# Substitutions in a nanobody against an *Alicyclobacillus* DUF3243 protein

The nanobody covers a largely helical surface on its target, a DUF3243 domain-containing protein from *Alicyclobacillus*. This surface runs from the N-terminal loop along a helical stretch rich in charged and polar side chains, and takes in a more hydrophobic patch later in the sequence.

Target sequence: MGVMETFENWKQFLGEHVDRAKEAGLNQDQLANIATKVGEFLASKVDPKNPEQQLLKEMWNVADDEERRAIASIMVKMADRAH

Starting nanobody: EVQLVESGGGLVQPGGSLTLSCAASGFDFEFHAMAWYRQAPGKKRELVAGILVADIAFYADSVKGRFTISRDNAKNSVYLQMNSLRAEDTAVYYCAASVLDARRNKTIDYWGQGTLVTVSS

Predicted starting complex, target first:
Amino acid sequence: MGVMETFENWKQFLGEHVDRAKEAGLNQDQLANIATKVGEFLASKVDPKNPEQQLLKEMWNVADDEERRAIASIMVKMADRAH
Amino acid sequence: EVQLVESGGGLVQPGGSLTLSCAASGFDFEFHAMAWYRQAPGKKRELVAGILVADIAFYADSVKGRFTISRDNAKNSVYLQMNSLRAEDTAVYYCAASVLDARRNKTIDYWGQGTLVTVSS
């Protein structure tokens, strides 16, 4: 049972990282940069455990840098609401 | 059982340096955010530094440029290098982890017992 088992677990996991960054006083540009780096790490290191993660990984793999930043920004917003 | 054990605190003079260590066990260390907090007497506990996956680090404004957080996933350890220490850095320093309880879909915060850093004046 890891943090990647369900999409809801995934959103809670990402939300925790967002919370730590916000607690340190990072602004929205810094959060987007961090989220992009987290996305790159996860795309390279983590096999998808559910259809939602698989879709997200497929989108990431075809996206350019601007598109990846947009995906990461949307995921931060979703995770922030979820937790 | 999640355990966090801090070490490395002590007495230093202003301008001095210390390295704090935190050994972690009982969770999947590589995938969890780790942080150092501190609490001075009569004050609220405050975030000092945090480190995310992929070694992404961030700092409170009061310590930027003086403190460096790092992690060693092979040793399940997180470190805080403290340079240019000031009297206001005197506090008990706590290692913290936010561990996902996947069953409840909730993050649980765990804390070490703390290590005292005293910067003499």

All structures and effects on binding described here are computed rather than measured. Residues are numbered sequentially along each chain, not by an antibody scheme, and every substitution is in the binder.

## Round 1: F to L at position 31

In CDR1, the binder's F31 rests against the target's F41 and V46. With leucine in its place, predicted binding is unchanged, and the starting design stays. L31 touches target V3 instead, so one hydrophobic contact may be compensating for another.

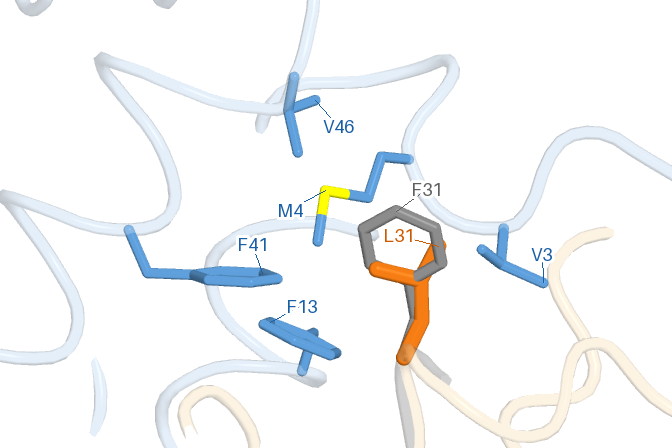
F to L at position 31, with the old side chain in gray, the new one in orange, and target residues including V3, F41 and V46 in blue. Dashes in these pictures mark polar contacts in a single prediction; a bond that most other predictions lack is treated as absent in the text.

## Round 2: Y to L at position 59, A to L at position 102

Y59 in CDR2 only grazes target A24, while A102 in CDR3 hydrogen-bonds through its backbone to target N9. Making both leucine leaves predicted affinity about level, and neither is kept. L59 remains peripheral and L102 lies against target G2 and N9, but binder F31 loses target F41, which may offset any gain.

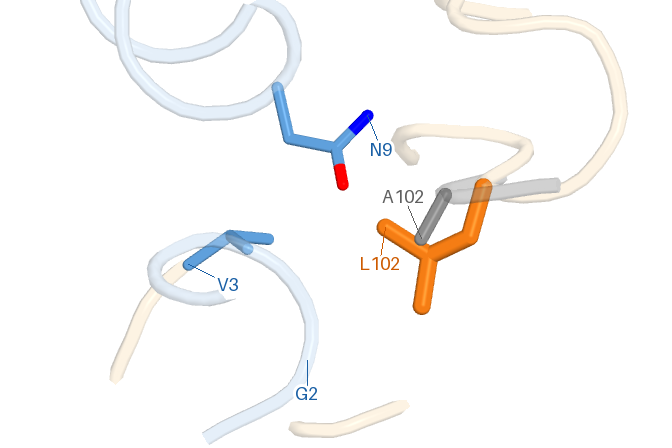
A to L at position 102, beside target G2, V3 and N9.

## Round 3: L to S at position 100

The binder's L100, in CDR3, sits among target V3, N9 and Q12. Predicted binding is reduced with serine, so leucine stays. The complex cannot be modelled with confidence, leaving no new contacts to inspect. A small polar side chain plausibly fails to fill the space that leucine occupies.

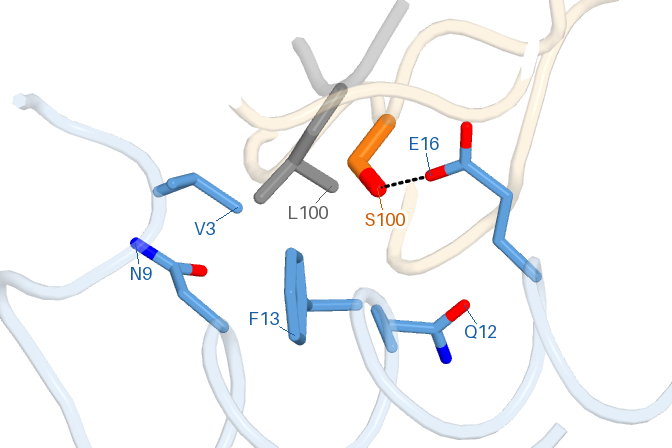
L to S at position 100, with target V3, N9, Q12, F13 and E16.

## Round 4: F to Y at position 58, T to S at position 107

F58 in CDR2 covers target R20, A21, A24 and L26, and T107 in CDR3 leans on target E16. The pair makes no appreciable difference to predicted binding and is set aside. Y58 retains only R20 and A24, while S107 adds a hydrogen bond to E16 and binder L52 reaches target I34. The losses and gains may cancel.

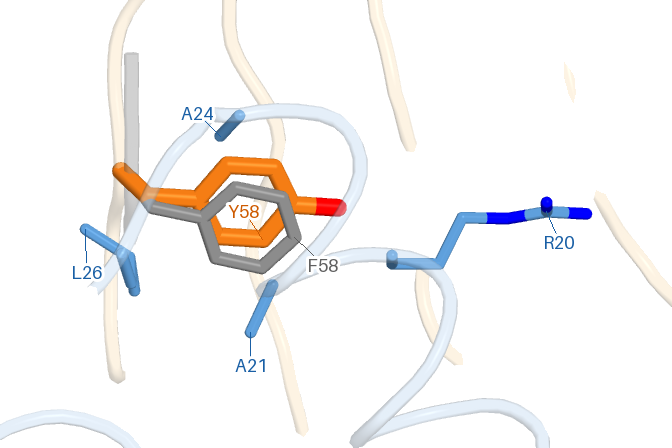
F to Y at position 58, among target R20, A21, A24 and L26.

## Round 5: D to R at position 109

The binder's D109, in CDR3, places a negative charge near another on target E16. Predicted affinity rises with arginine, and this becomes the best design so far.

Relief of that repulsion is a likely reason, although R109 has a like-charged neighbour of its own in target R20. The long, flexible arginine may accommodate this more easily. Elsewhere, binder V53 gains contact with target F13 and binder T107 hydrogen-bonds to target Q12, while binder F31 leaves target V46 and binder S98 loses its hydrogen bond to R20.

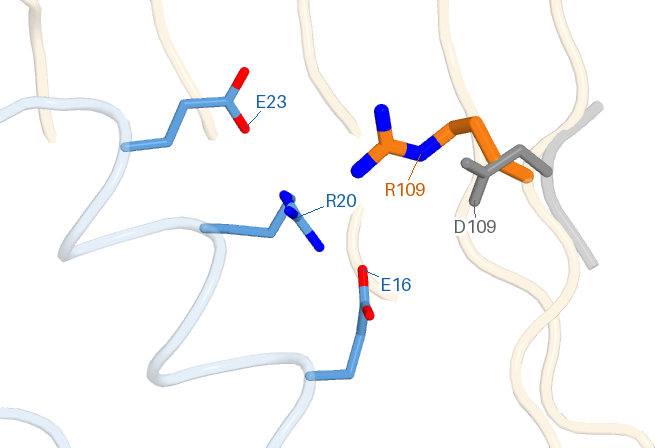
D to R at position 109, near target E16, R20 and E23.

## Round 6: H to F at position 32

H32 in CDR1 makes only glancing contact with target V3. Phenylalanine is expected neither to help nor to hurt, and is not adopted. Its ring settles more fully against V3, but this extra contact with the target's N-terminal loop seems to count for little.

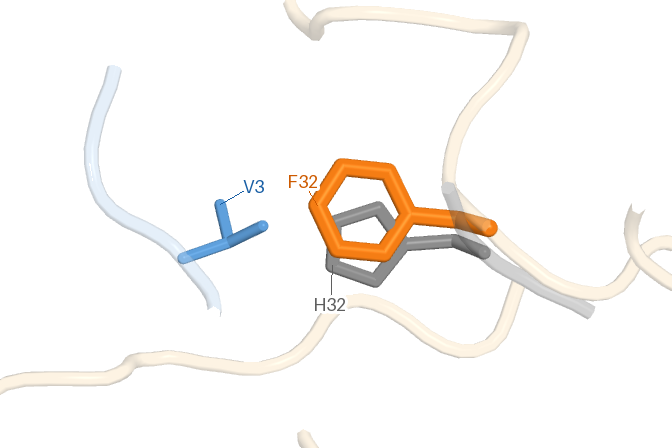
H to F at position 32, next to target V3.

## Round 7: F to L at position 58, T to S at position 107

Binder F58 still spans target R20, A21, A24 and L26, and binder T107 touches target E16 while hydrogen-bonding to Q12. Predicted binding is improved, and both substitutions join R109 in the best design so far.

L58 keeps R20, A21 and L26, S107 only brushes Q12 and E16, and binder L52 gains contact with R20. The smaller side chains may let CDR2 settle better against the helix. Serine also appeared in round 4, but with a different partner and background, so neither substitution can be credited alone.

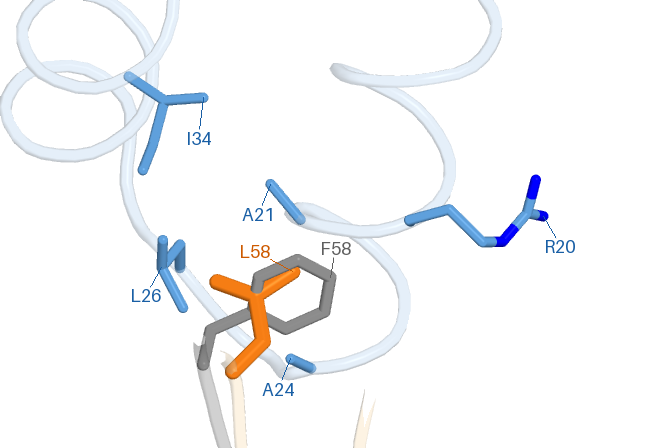
F to L at position 58, with target R20, A21, A24, L26 and I34.

## Round 8: D to L at position 28, R to K at position 109

D28 in CDR1 has no consistent contact with the target, and binder R109 lies near target R20. Predicted affinity holds steady, so the pair is dropped. L28 reaches target M1 and V3, K109 keeps a positive charge beside R20, and packing against target E16 passes from binder S98 to S107. Lysine appears to be tolerated at 109, at least in this combination.

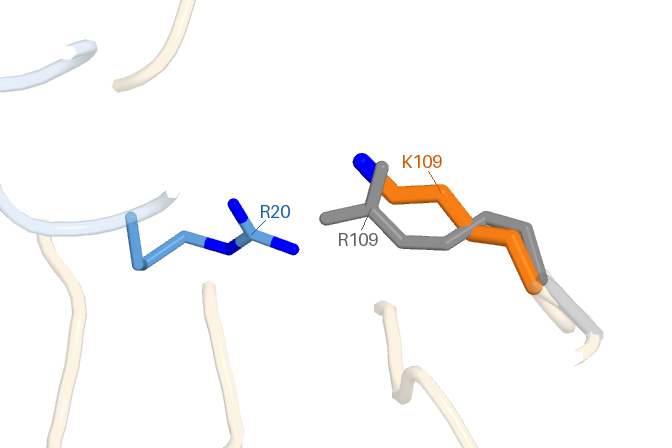
R to K at position 109, beside target R20.

## Round 9: K to Q at position 106

The binder's K106 lies in CDR3 without engaging the target steadily. Glutamine leaves predicted binding unchanged, and lysine remains. Q106 just skims target Q12, probably too lightly to matter.

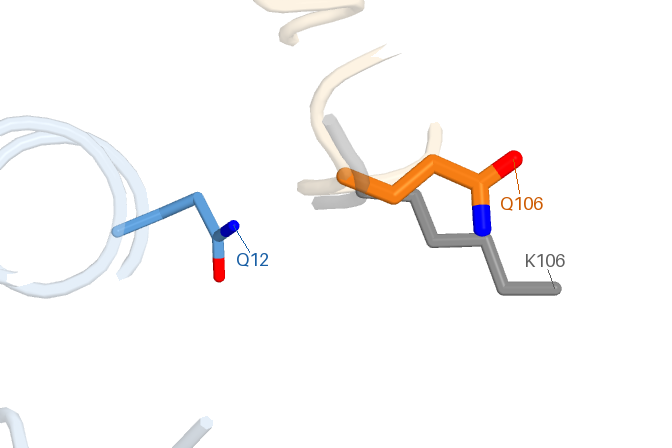
K to Q at position 106, near target Q12.

## Round 10: D to E at position 28, H to S at position 32

Binder D28 has no regular partner on the target, and binder H32 only grazes target V3. Together the substitutions give a higher predicted affinity, and both are carried forward.

E28 scarcely reaches target M1, and S32 makes no lasting contact, so their own interactions do not explain the result. The effect may be indirect: binder L58 gains target A24, binder S107 rests on target E16, and binder L100 shifts from target V3 to M4. The contributions of the two substitutions cannot be separated.

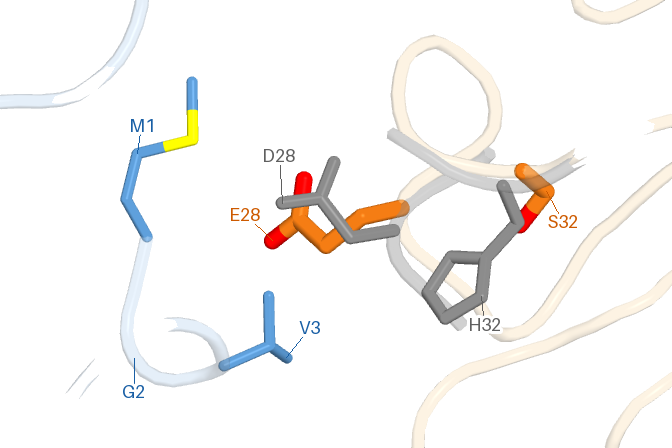
D to E at position 28 and H to S at position 32, with target M1, G2 and V3.

## Round 11: L to R at position 100

Binder L100 now nestles among target M4, N9 and Q12. With arginine, predicted affinity falls sharply, and the substitution is rejected. R100 touches only target V3. The backbone hydrogen bond from binder A102 to N9 disappears, as do the contacts of binder F31 with target V46 and binder L58 with target A24. Taken with round 3, this suggests that the site needs nonpolar bulk, which neither serine nor a long charged side chain suitably supplies.

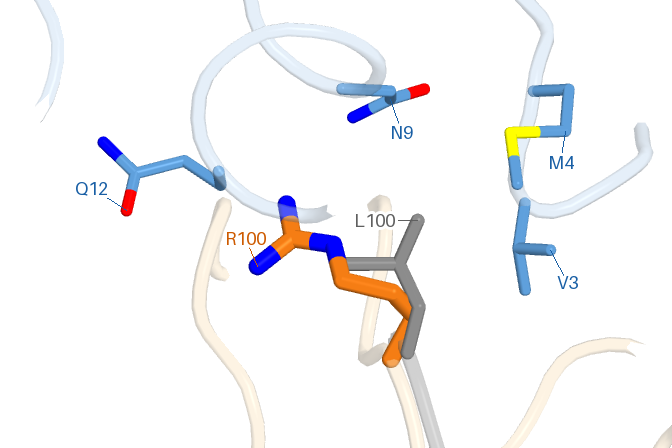
L to R at position 100, among target V3, M4, N9 and Q12.

## Round 12: N to H at position 105, K to L at position 106

In CDR3, N105 lies against target E8 and hydrogen-bonds to both the backbone and side chain of target N9, while K106 now lightly touches target Q12. These substitutions are expected to hurt, and neither is kept.

H105 contacts E8 and Q12, and both new residues hydrogen-bond to Q12 through their backbones, but the bonds from position 105 to N9 are gone. Binder L100 also trades target Q12 for V3, and binder F31 trades target V46 for F13. Losing the asparagine amide, which can both donate and accept hydrogen bonds, is a plausible cause, although L106 may share responsibility.

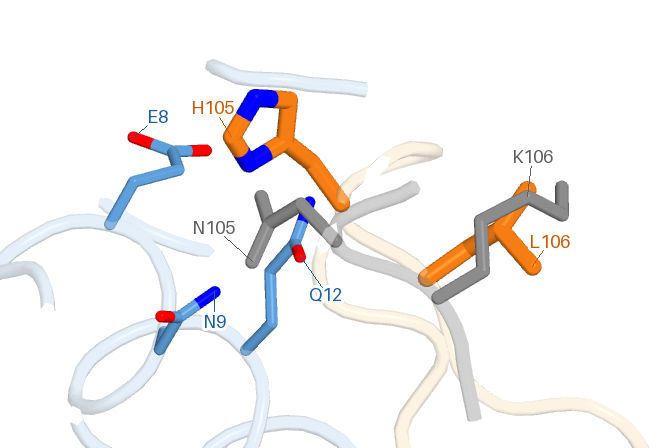
N to H at position 105 and K to L at position 106, with target E8, N9 and Q12.

## Round 13: S to R at position 98

The binder's S98, in CDR3, sits against target E16 and hydrogen-bonds to it. Predicted binding is greatly reduced by arginine, so serine stays. Although an arginine could in principle pair with E16, R98 lies against the positively charged target R20. The lost hydrogen bond, added bulk and repulsion probably outweigh a new contact between binder E28 and target V3.

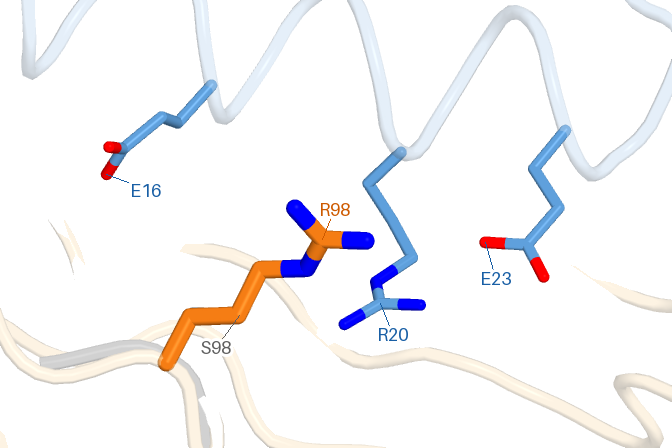
S to R at position 98, near target E16, R20 and E23.

## Round 14: F to L at position 31

The substitution from round 1 returns in the best design so far, where binder F31 touches target M1, F41 and V46. Predicted affinity is essentially the same, and phenylalanine is retained. L31 keeps only F41, suggesting that a smaller hydrophobic side chain suffices here.

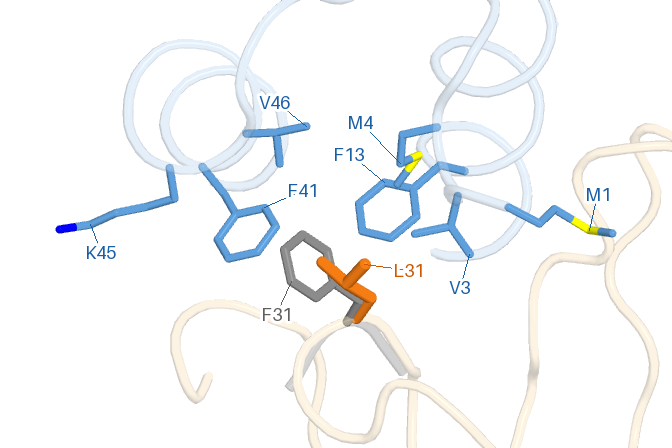
F to L at position 31, with target residues including M1, F41 and V46.

## Round 15: L to A at position 52, L to K at position 100

L52 in CDR2 rests on target H17 and R20, and binder L100 on target M4, N9 and Q12. Predicted affinity is far lower, and both leucines stay. No reliable arrangement of the complex emerges, so contacts offer no explanation. Lysine at 100 fits the pattern of poorly tolerated polar replacements, but shortening L52 may also contribute.

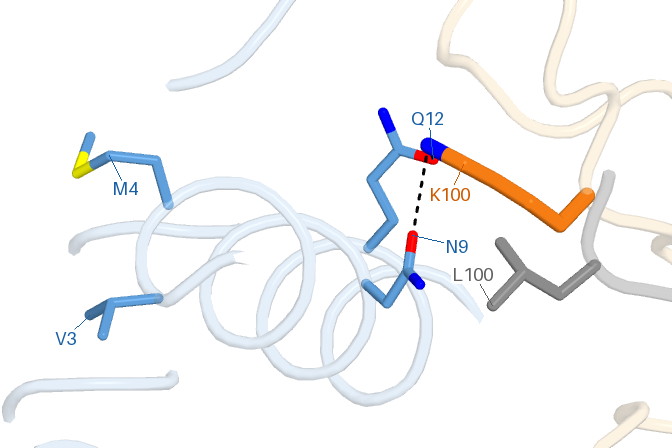
L to K at position 100, beside target V3, M4, N9 and Q12.

## Round 16: L to V at position 58, S to K at position 98

Binder L58 covers target R20, A21, A24 and L26, while binder S98 holds its hydrogen bond to target E16. The pair is expected to hurt binding severely and is discarded.

V58 reaches only A24 and L26, and K98 merely skims E16 and R20. New interactions appear, with binder L47 touching R20, the backbone of binder V53 bonding to target H17, and binder S107 bonding to E16, but they apparently do not compensate. As in round 13, a long positive side chain at 98 is suspect, though the shorter valine may add to the loss.

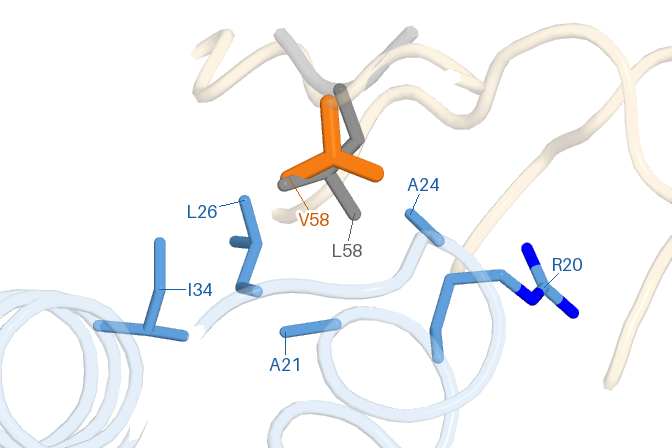
L to V at position 58, with target R20, A21, A24, L26 and I34.

## The retained substitutions and what the target favors

The best design overall comes from round 10. It carries D to E at position 28, H to S at position 32, F to L at position 58, T to S at position 107 and D to R at position 109. Its predicted binding is greatly improved over the start, and its interface is modelled with moderate confidence.

Final nanobody: EVQLVESGGGLVQPGGSLTLSCAASGFEFEFSAMAWYRQAPGKKRELVAGILVADIALYADSVKGRFTISRDNAKNSVYLQMNSLRAEDTAVYYCAASVLDARRNKSIRYWGQGTLVTVSS

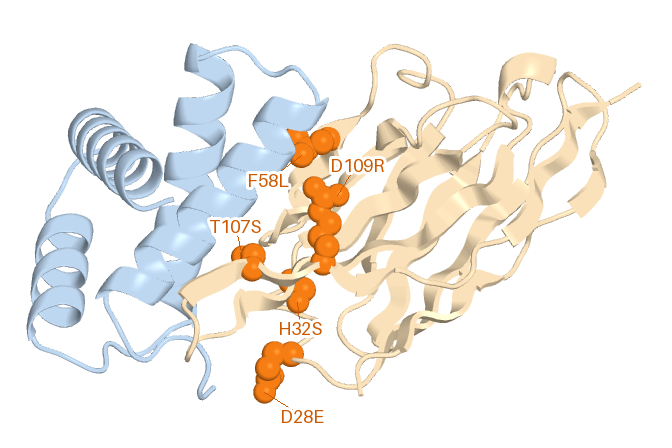
The whole final complex, with the target in pale blue, the binder in pale orange and the side chains that differ from the start as orange spheres.

The predictions favor a CDR3 with leucine at 100 against target M4, N9 and Q12, and a small hydrogen-bonding serine at 98 against target E16. They also appear to favor asparagine at 105, which joins the backbone of binder A102 in bonding to N9. At binder position 109, arginine is preferred to aspartate, and lysine seems acceptable.

In CDR2, the favored design lays aliphatic side chains along the helices: L52 on target H17 and R20, V53 on F13, H17 and F41, I56 on K37, and L58, adopted together with S107, on R20, A21, A24 and L26. Framework residues Y37 and L47 meet target E23, though they, like V53 and I56, are never varied. In CDR1, either phenylalanine or leucine serves at 31, and E28 with S32 is favored as a pair.

The predictions argue against polar or positively charged replacements at binder position 100, long positive side chains at 98, and changes that give up the hydrogen bonds to target N9. Adding hydrophobic bulk at 28, 32 or 102, against the target's N-terminal loop, brings no predicted gain in the combinations tried.